The target is a primate CUB domain-containing protein.

Target sequence: MRLSRAFAWPLLCSIATTVKAPFATAPSDCGGHYTDEYGRIFNYAGPKTECVWIIELNPGEIVTVAIPDLKGFACGKEYVEVLDGPPGSESLDRICKAFSTFYYSSSNIITIKYSREPSHPPTFFEIYYFVDAWSTH

Starting nanobody, numbered sequentially along the chain: EVQLVESGGGLVQPGGSLTLSCAASGFTVSDNGMAWYRQAPGKKRELVAFIYPDGATAYMDSVKGRFTISRDNAKNSVYLQMNSLRAEDTAVYYCAAFLLSGKSLSWGQGTLVTVSS

Modelled complex:
């Protein structure tokens, strides 16, 4: 049995069950293309400083993105940006600190971009997206 | 069978409070994303609040600071505490589940909230 990581640093120890893979530290790619109706996006932890994730649902569907707390983000050194469409589209928001909120696409595509200064290490985040099941467009 | 049953809606004056409840069966609320949606007459349905499996929350801008989503894992239930209610909050409120087992969304029949003096 492996004790928990120092994820919550110090006090945690102890204890007790099946070993869980530490998926949160697993490499995600710097970007990707997502077509499932529901998904989670985890930040890339490697050397690239800009990563782009494209969520492309079926034509006629609307994408909802929920961004939880961006814990540990250093404003001025890194941000997440939400674009309404493919890369290069209009920005809905540029976020470095959020009390979490929702973003909606106007089409079936939304783009998530992470950017950081080269000298600043990447910060972990998790973003949920899902089809807007009640959208009439 | 997945079921979501909303309750707690009613008539309330502006500035008042209500607590909505959602009793879930057929799945575990703490293993899934849970949400409240609302739909006012003649308007599009909108996402009001979301609670993640790990307990993190998100809200639409117009309800931040006034509404709180929470859950009770022992009762397998989700709640929406609505404070400082305004006429614009008048809507049918729906509980929804984003099921990790491959279903995209399941939701109930709704409960009506009317804010009127």
């Amino acid at each position: 049995m492996r004790l928990s990581r120092a994820f919550a640093w110090p006090l945690l120890c102890s204890i007790a069950t099946t070993v869980k893979a530490p998926f949160a530290t697993a490499p995600s790619d710097c970007g990707g293309h997502y077509t499932d109706e529901y998904g989670r996006i985890f930040n890339y932890a490697g050397p690239k400083t800009e990563c782009v994730w494209i969520i492309e649902l079926n034509p006629g569907e609307i994408v909802t993105v929920a961004i939880p707390d961006l814990k540990g983000f250093a404003c001025g050194k890194e941000y997440v940006e939400v674009l309404d469409g493919p890369p290069g589209s209009e920005s809905l928001d540029r976020i470095c600190k959020a009390f979490s909120t929702f973003y909606y696409s106007s089409s079936n595509i939304i783009t998530i971009k992470y950017s950081r200064e080269p000298s600043h290490p990447p910060t972990f985040f998790e973003i949920y997206y899902f089809v807007d099941a009640w959208s009439t467009h | 069978e997945v079921q979501l049953v909303e309750s707690g809606g009613g008539l309330v004056q502006p500035g008042g409070s209500l607590t909505l409840s959602c009793a879930a069966s057929g799945f575990t609320v703490s293993d899934n994303g849970m949400a409240w949606y609302r739909q006012a007459p003649g308007k599009k349905r909108e996402l009001v609040a979301f609670i993640y499996p790990d307990g993190a929350t998100a809200y639409m801008d117009s309800v931040k600071g006034r509404f709180t989503i929470s859950r009770d894992n022992a009762k397998n239930s989700v709640y929406l505490q609505m404070n400082s209610l305004r006429a614009e909050d008048t809507a049918v409120y729906y509980c929804a589940a984003f099921l990790l087992s491959g279903k995209s969304l399941s939701w109930g029949q709704g409960t009506l909230v009317t804010v009127s003096s």

All structures and outcomes described here are computational predictions, and none has been tested by experiment.

## Step 1: positions 31, 53 and 100

The binder changes aspartate 31 to asparagine, proline 53 to aspartate and leucine 100 to proline. Asp31 has no stable partner, while Pro53 rests on target Tyr128 and Leu100 on target Tyr38. These replacements seem to leave predicted affinity about intact, and the starting design remains the running best. In a shifted pose, Asp53 hydrogen-bonds to Tyr128, Pro100 only grazes Tyr38 and Asn31 stays unengaged. The new bond may offset the lost packing.

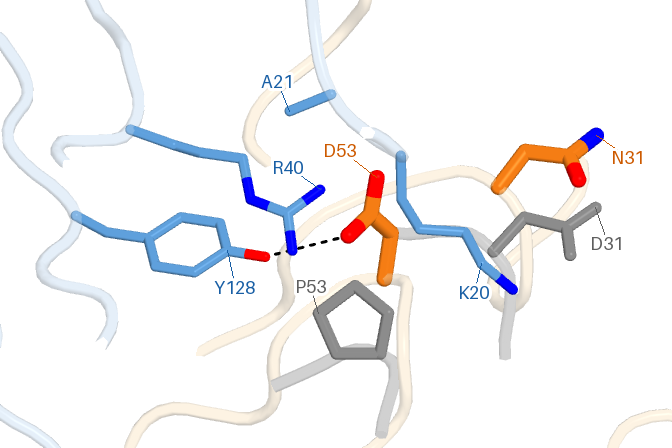
Proline 53 to aspartate and aspartate 31 to asparagine near target Arg40 and Tyr128, with old side chains gray, new ones orange and target residues blue. Only one of the repeated predictions is pictured each time, with dashes for its possible hydrogen bonds; only those that persist from model to model count as bonds in the text.

## Step 2: positions 52, 53 and 58

This step takes tyrosine 52 to arginine, proline 53 to methionine and alanine 58 to arginine, all in the binder's CDR2. Tyr52 lies against target Ala66, Pro68 and Tyr128 and hydrogen-bonds to the Ala66 backbone. Pro53 meets target Tyr128, and Ala58 meets Ser100 and Phe102. The variant shows poorer predicted binding and is set aside. No reliable pose emerges, perhaps because two long, charged side chains suit this largely nonpolar surface badly.

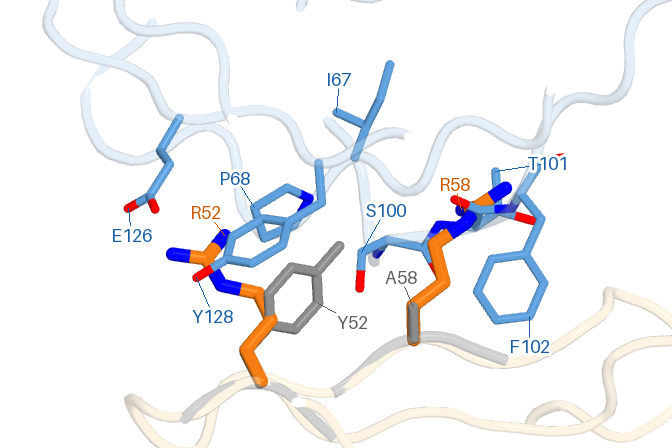
Tyrosine 52 to arginine and alanine 58 to arginine, overlaid on the earlier pose near target Pro68, Phe102 and Tyr128.

## Step 3: positions 50 and 58

The replacements are phenylalanine 50 to tyrosine and alanine 58 to leucine, again in CDR2. Phe50 sits against target Phe102 and Phe130, and Ala58 against target Ser100 and Phe102. I would call the pair a heavy loss for predicted binding, and neither is kept. The binder cannot be placed with confidence, so a buried hydroxyl at position 50 and crowding at 58 remain conjectures.

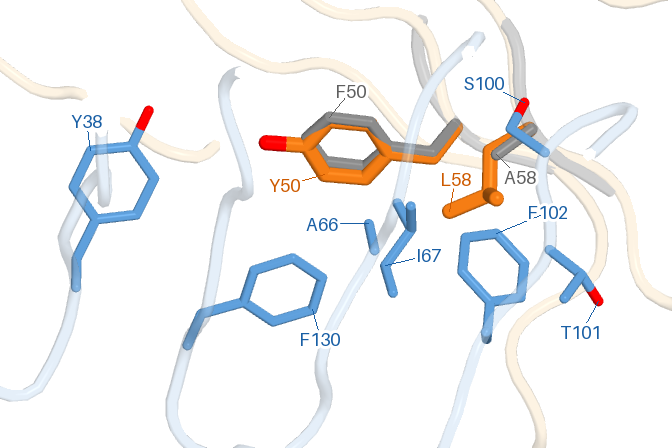
Alanine 58 to leucine and phenylalanine 50 to tyrosine, overlaid on the earlier pose near target Ser100, Phe102 and Phe130.

## Step 4: positions 50, 56 and 105

Phenylalanine 50 to tyrosine now accompanies alanine 56 to serine and leucine 105 to tyrosine. Whereas Phe50 engages the two target phenylalanines, Ala56 merely brushes target Pro68, and Leu105, in CDR3, brushes target Ala133. With these in place, the binder is predicted to fall far short of the running best, which stands. The pose is again uncertain. Tyr50 is common to both large losses, suggesting that its hydroxyl is costly in a hydrophobic contact, although it is never tested alone.

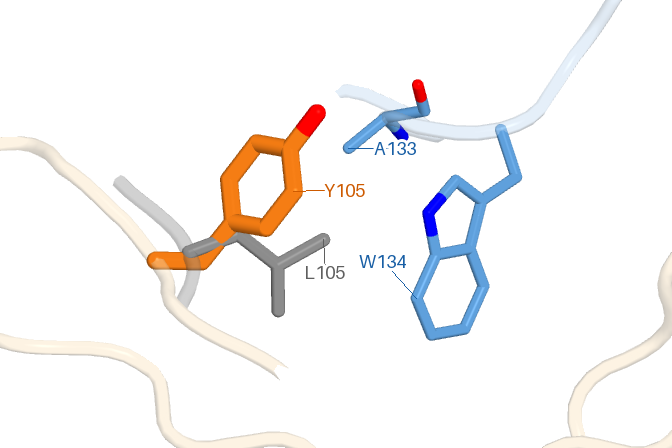
Leucine 105 to tyrosine, overlaid on the earlier pose near target Ala133 and Trp134.

## Step 5: positions 52 and 99

The binder changes tyrosine 52 to phenylalanine and leucine 99 to isoleucine. Tyr52 covers target Ala66, Pro68 and Tyr128 and bonds to the Ala66 backbone, while Leu99 in CDR3 makes no lasting contact. The pair seems to enhance predicted affinity and becomes the running best. Phe52 keeps the packing without the hydrogen bond, and Ile99 remains unengaged. That bond may not repay the cost of stripping water from the hydroxyl, though Ile99 could also contribute indirectly.

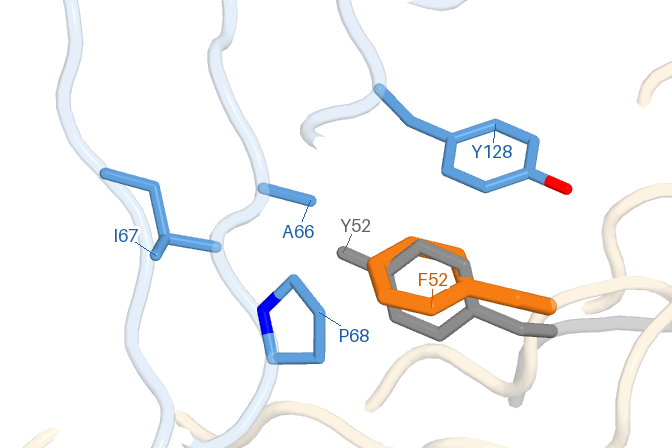
Tyrosine 52 to phenylalanine beside target Ala66, Ile67, Pro68 and Tyr128.

## Step 6: positions 50, 52 and 100

This step combines phenylalanine 50 to aspartate, phenylalanine 52 to tyrosine and leucine 100 to lysine. Phe50 contacts target Phe102 and Phe130, Phe52 contacts Ala66, Pro68 and Tyr128, and Leu100 contacts Tyr38. The variant shows far poorer computed binding and is dropped. It has no dependable pose, but a carboxylate against two phenyl rings is a plausible cause, since burying an unpaired charge is expensive.

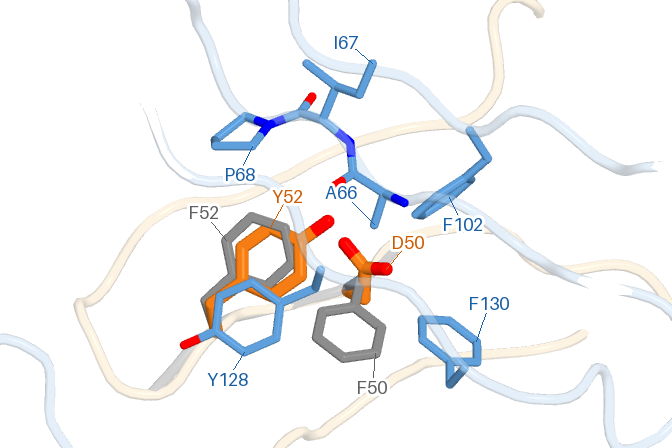
Phenylalanine 52 to tyrosine and phenylalanine 50 to aspartate, overlaid on the earlier pose near target Pro68, Phe102 and Phe130.

## Step 7: positions 57, 98 and 100

The replacements are threonine 57 to tyrosine and, in CDR3, phenylalanine 98 to tryptophan and leucine 100 to phenylalanine. Thr57 skims target Pro68, Asp69 and Ser100; Phe98 rests on target Tyr38 and Phe130, and Leu100 on Tyr38. I would call this set a loss for predicted binding, and it is not retained.

The pose moves, leaving Tyr57 without a steady partner, Trp98 on Phe130 alone and Phe100 on Tyr38. Binder Tyr37 leaves target Trp134, and binder Lys103 loses its salt bridge to target Asp36. The combined bulk may be hard to accommodate.

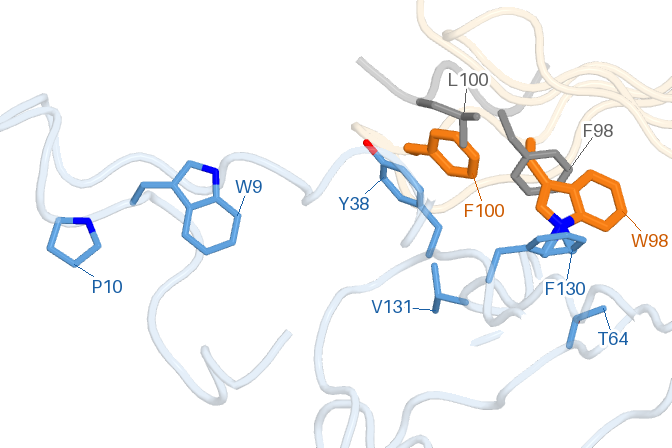
Phenylalanine 98 to tryptophan and leucine 100 to phenylalanine near target Tyr38 and Phe130.

## Step 8: positions 52 and 54

Phenylalanine 52 to tyrosine is paired with aspartate 54 to lysine. Phe52 lies on target Ala66, Pro68 and Tyr128, while Asp54 sits near the similarly charged target Glu126. With both in place, the modelled binder appears to underperform the running best, which is kept.

Tyr52 now meets Pro68, Glu126 and Tyr128, and Lys54 scarcely reaches Glu126, forming no salt bridge. The CDR3 backbone gains hydrogen bonds to target Tyr38, but binder Phe98 leaves that residue and binder Tyr37 leaves target Trp134. The result fits a preference for phenylalanine at 52 without isolating it.

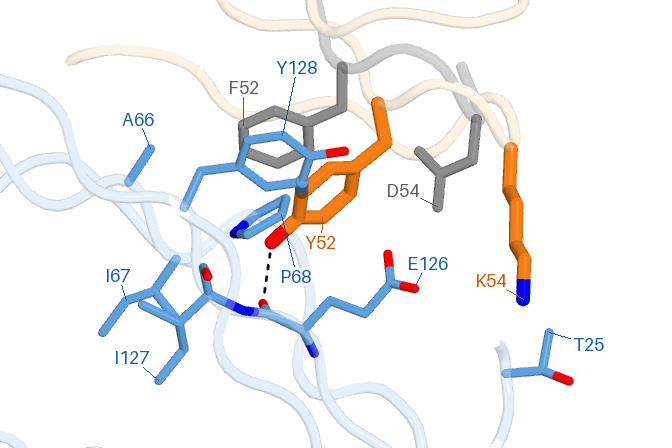
Phenylalanine 52 to tyrosine and aspartate 54 to lysine near target Pro68, Glu126 and Tyr128.

## Step 9: positions 98 and 105

The binder changes phenylalanine 98 to tyrosine and leucine 105 to tyrosine. Phe98 touches target Tyr38 and Phe130, and Leu105 touches target Ala133. On examination, the predicted call is little effect on binding, so neither is adopted. Tyr98 moves to target Val131, while Tyr105 lies along Val131, Asp132 and Ala133 and bonds to the Val131 backbone. Binder Lys64 loses its bond to the target Ser100 backbone, and gains and losses may roughly cancel.

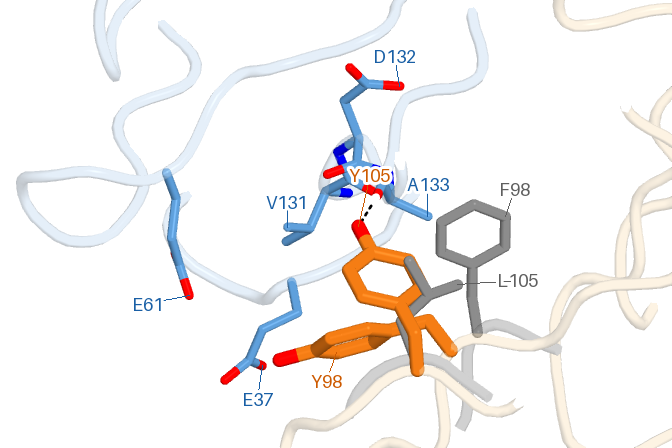
Leucine 105 to tyrosine and phenylalanine 98 to tyrosine near target Val131, Asp132 and Ala133, with the old binder overlaid on the new pose.

## Step 10: positions 50, 52 and 59

This step takes phenylalanine 50 to tryptophan, phenylalanine 52 to isoleucine and tyrosine 59 to threonine. Together the two phenylalanines cover target Ala66, Pro68, Phe102, Tyr128 and Phe130, while Tyr59 skirts target Ser100 to Phe102. The replacements seem to diminish predicted affinity and are discarded.

In an altered pose, Trp50 meets Ala66, Pro68 and Phe102 but leaves Phe130, Ile52 gives up Ala66, and Thr59 grazes Phe102. The CDR3 backbone gains bonds to target Tyr38, while binder Tyr37 and Lys64 lose their contacts. The reshaped CDR2 probably fits less well despite its hydrophobic side chains.

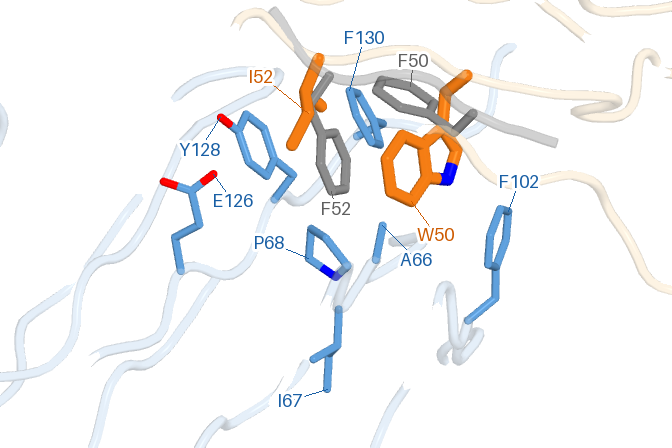
Phenylalanine 52 to isoleucine and phenylalanine 50 to tryptophan near target Pro68, Phe102, Tyr128 and Phe130.

## Step 11: positions 53, 98 and 103

The replacements are proline 53 to alanine, phenylalanine 98 to tyrosine and lysine 103 to arginine. Pro53 rests on target Tyr128, Phe98 on target Tyr38 and Phe130, and Lys103 pairs with target Asp36. The variant shows essentially unchanged predicted binding and is not carried forward. Ala53 brushes Tyr38, Tyr98 keeps Phe130, and Arg103 forms salt bridges with target Glu37 and Glu61. These may compensate for the reduced aromatic packing.

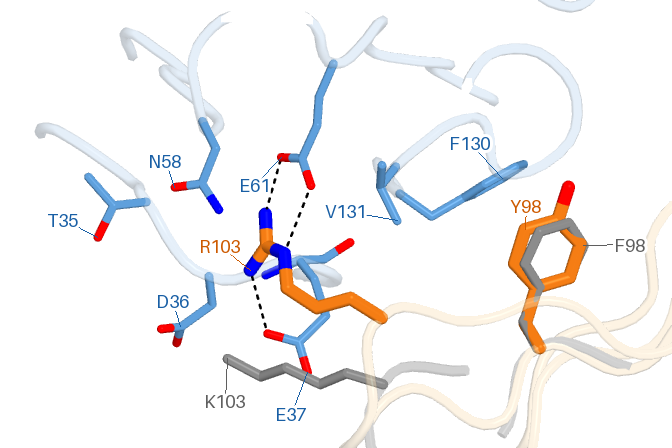
Lysine 103 to arginine and phenylalanine 98 to tyrosine near target Asp36, Glu37, Glu61 and Phe130, with the old binder overlaid on the new pose.

## Step 12: positions 31 and 103

Aspartate 31 to threonine, in CDR1, accompanies lysine 103 to glutamate. Asp31 has no steady partner, whereas Lys103 holds the salt bridge to target Asp36. I would call the pair a large win for predicted binding, and it becomes the running best.

The binder resettles so that its Thr31 backbone and Asn32 hydrogen-bond to target Arg40, and its Phe98 reaches target Tyr128. Glu103 only grazes target Tyr38, binder Asp54 escapes target Glu126, and binder Tyr37 and Lys64 lose their contacts. The gain plausibly comes from the new pose, which either replacement could promote.

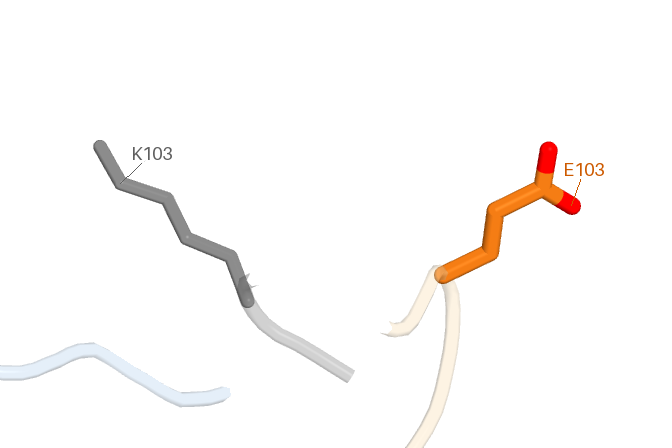
Lysine 103 to glutamate, with the old binder overlaid on the new pose and no target residue near enough to draw.

## Step 13: positions 52 and 56

The binder changes phenylalanine 52 to methionine and alanine 56 to asparagine. Phe52 now spans target Ala66, Ile67, Pro68 and Tyr128, and Ala56 lightly touches target Asp69 and Ser100. With these in place, the binder is expected to trail the running best by a wide margin, and both are dropped.

Met52 retains only Tyr128, and Asn56 leans on Pro68. As the pose shifts, binder Leu100 gains target Tyr38, but CDR1 loses its hydrogen bonds to target Arg40 and Tyr128. The ring at 52 may help position the whole binder, although Asn56 could share responsibility.

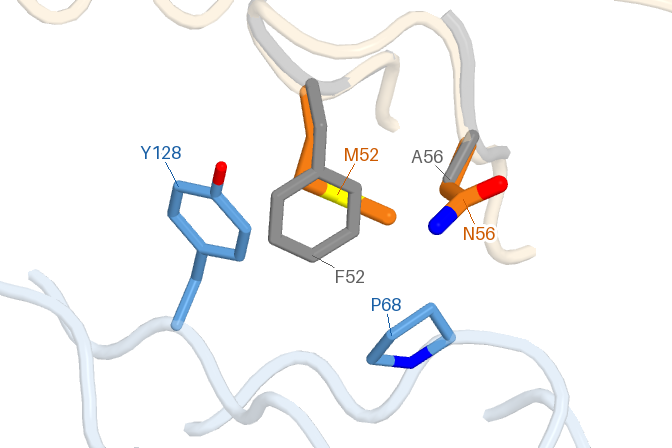
Phenylalanine 52 to methionine and alanine 56 to asparagine near target Pro68 and Tyr128, with the old binder overlaid on the new pose.

## Step 14: positions 56, 98 and 103

This step combines alanine 56 to serine, phenylalanine 98 to methionine and glutamate 103 to lysine. Ala56 skims target Asp69 and Ser100, Phe98 rests on target Tyr38, Tyr128 and Phe130, and Glu103 grazes Tyr38. Here the predicted call is enhanced binding, and all three enter the running best.

Ser56 hydrogen-bonds to the Asp69 backbone. Met98 keeps the aromatic partners and adds target Gly39 and Arg40, perhaps because a flexible chain follows the strand more closely. Either could explain the gain. Lys103 scarcely touches target Asp36 and Tyr38, and its return suggests that glutamate is dispensable here.

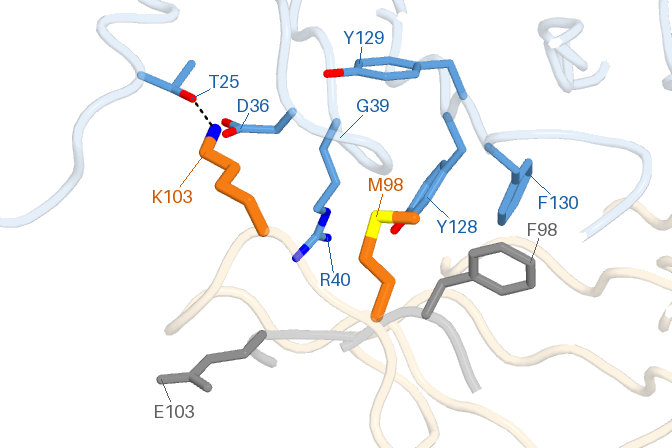
Phenylalanine 98 to methionine and glutamate 103 to lysine near target Asp36, Gly39, Arg40, Tyr128 and Phe130.

## Step 15: positions 98 and 101

The replacements are methionine 98 to glutamine and serine 101 to phenylalanine. Met98 lies across target Tyr38, Gly39, Arg40, Tyr128 and Phe130, while binder Ser101 has no lasting contact. The pair seems to diminish predicted affinity greatly and is rejected.

Gln98 hydrogen-bonds to the backbones of target Gly39 and Tyr129 and, through its own backbone, to Arg40, but it loses Phe130. The new Phe101 remains unengaged. The polar bonds probably fail to repay burial of an amide, though an indirect effect from position 101 is possible.

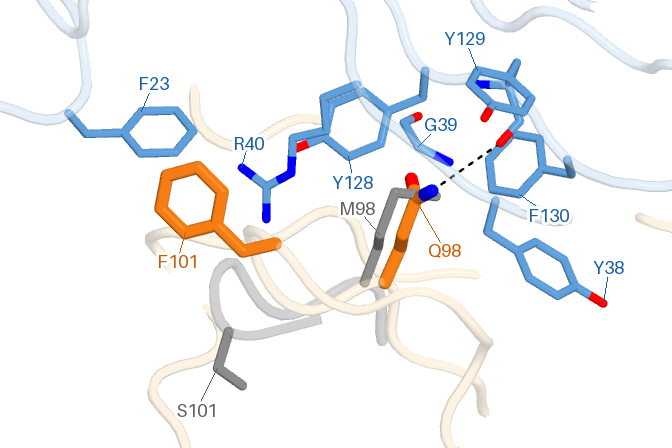
Methionine 98 to glutamine and serine 101 to phenylalanine near target Gly39, Arg40, Tyr129 and Phe130.

## The resulting design and the target's preferences

The overall best is the step 14 design, predicted to bind far better than the start. It differs from the start by Thr31, Phe52, Ser56, Met98 and Ile99.

Final sequence: EVQLVESGGGLVQPGGSLTLSCAASGFTVSTNGMAWYRQAPGKKRELVAFIFPDGSTAYMDSVKGRFTISRDNAKNSVYLQMNSLRAEDTAVYYCAAMILSGKSLSWGQGTLVTVSS

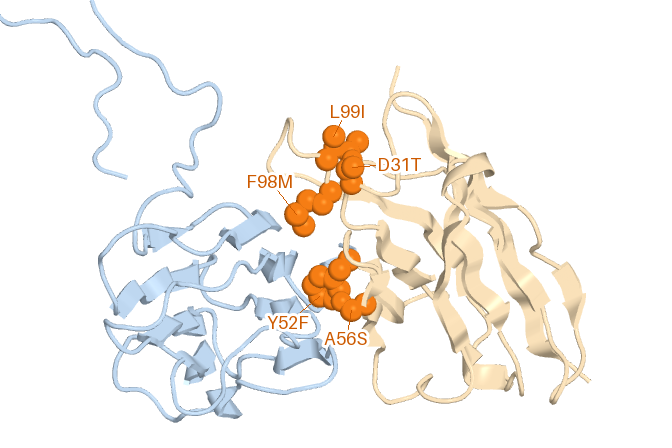
The whole final complex, with the target pale blue, the binder pale orange and side chains that differ from the start as orange spheres.

Because the replacements come in groups, preferences at single positions are inferences. The predictions favor a hydrophobic core built on three binder positions: phenylalanine at 50 against target Phe102 and Phe130, phenylalanine at 52 across target Ala66 to Pro68 and Tyr128, and a flexible, nonpolar methionine at 98 spanning target Tyr38 to Arg40, Tyr128 and Phe130. Binder Leu47, Pro53, Ala58 and Leu105 extend this core, and framework Lys44 and Arg45 lie against target Trp134.

At the rim, the predictions favor small residues making hydrogen bonds that involve backbone atoms: binder Thr31, Gly33, Ser56 and Thr57 with target Arg40, Tyr128, Asp69 and Ser100, respectively. They disfavor variants with a hydroxyl, charge or larger ring at 50, any tested alternative to phenylalanine at 52, bulk at 58, or glutamine or tryptophan at 98. Extra hydrogen bonds and salt bridges bring no predicted benefit in the variants that give up core packing to make them.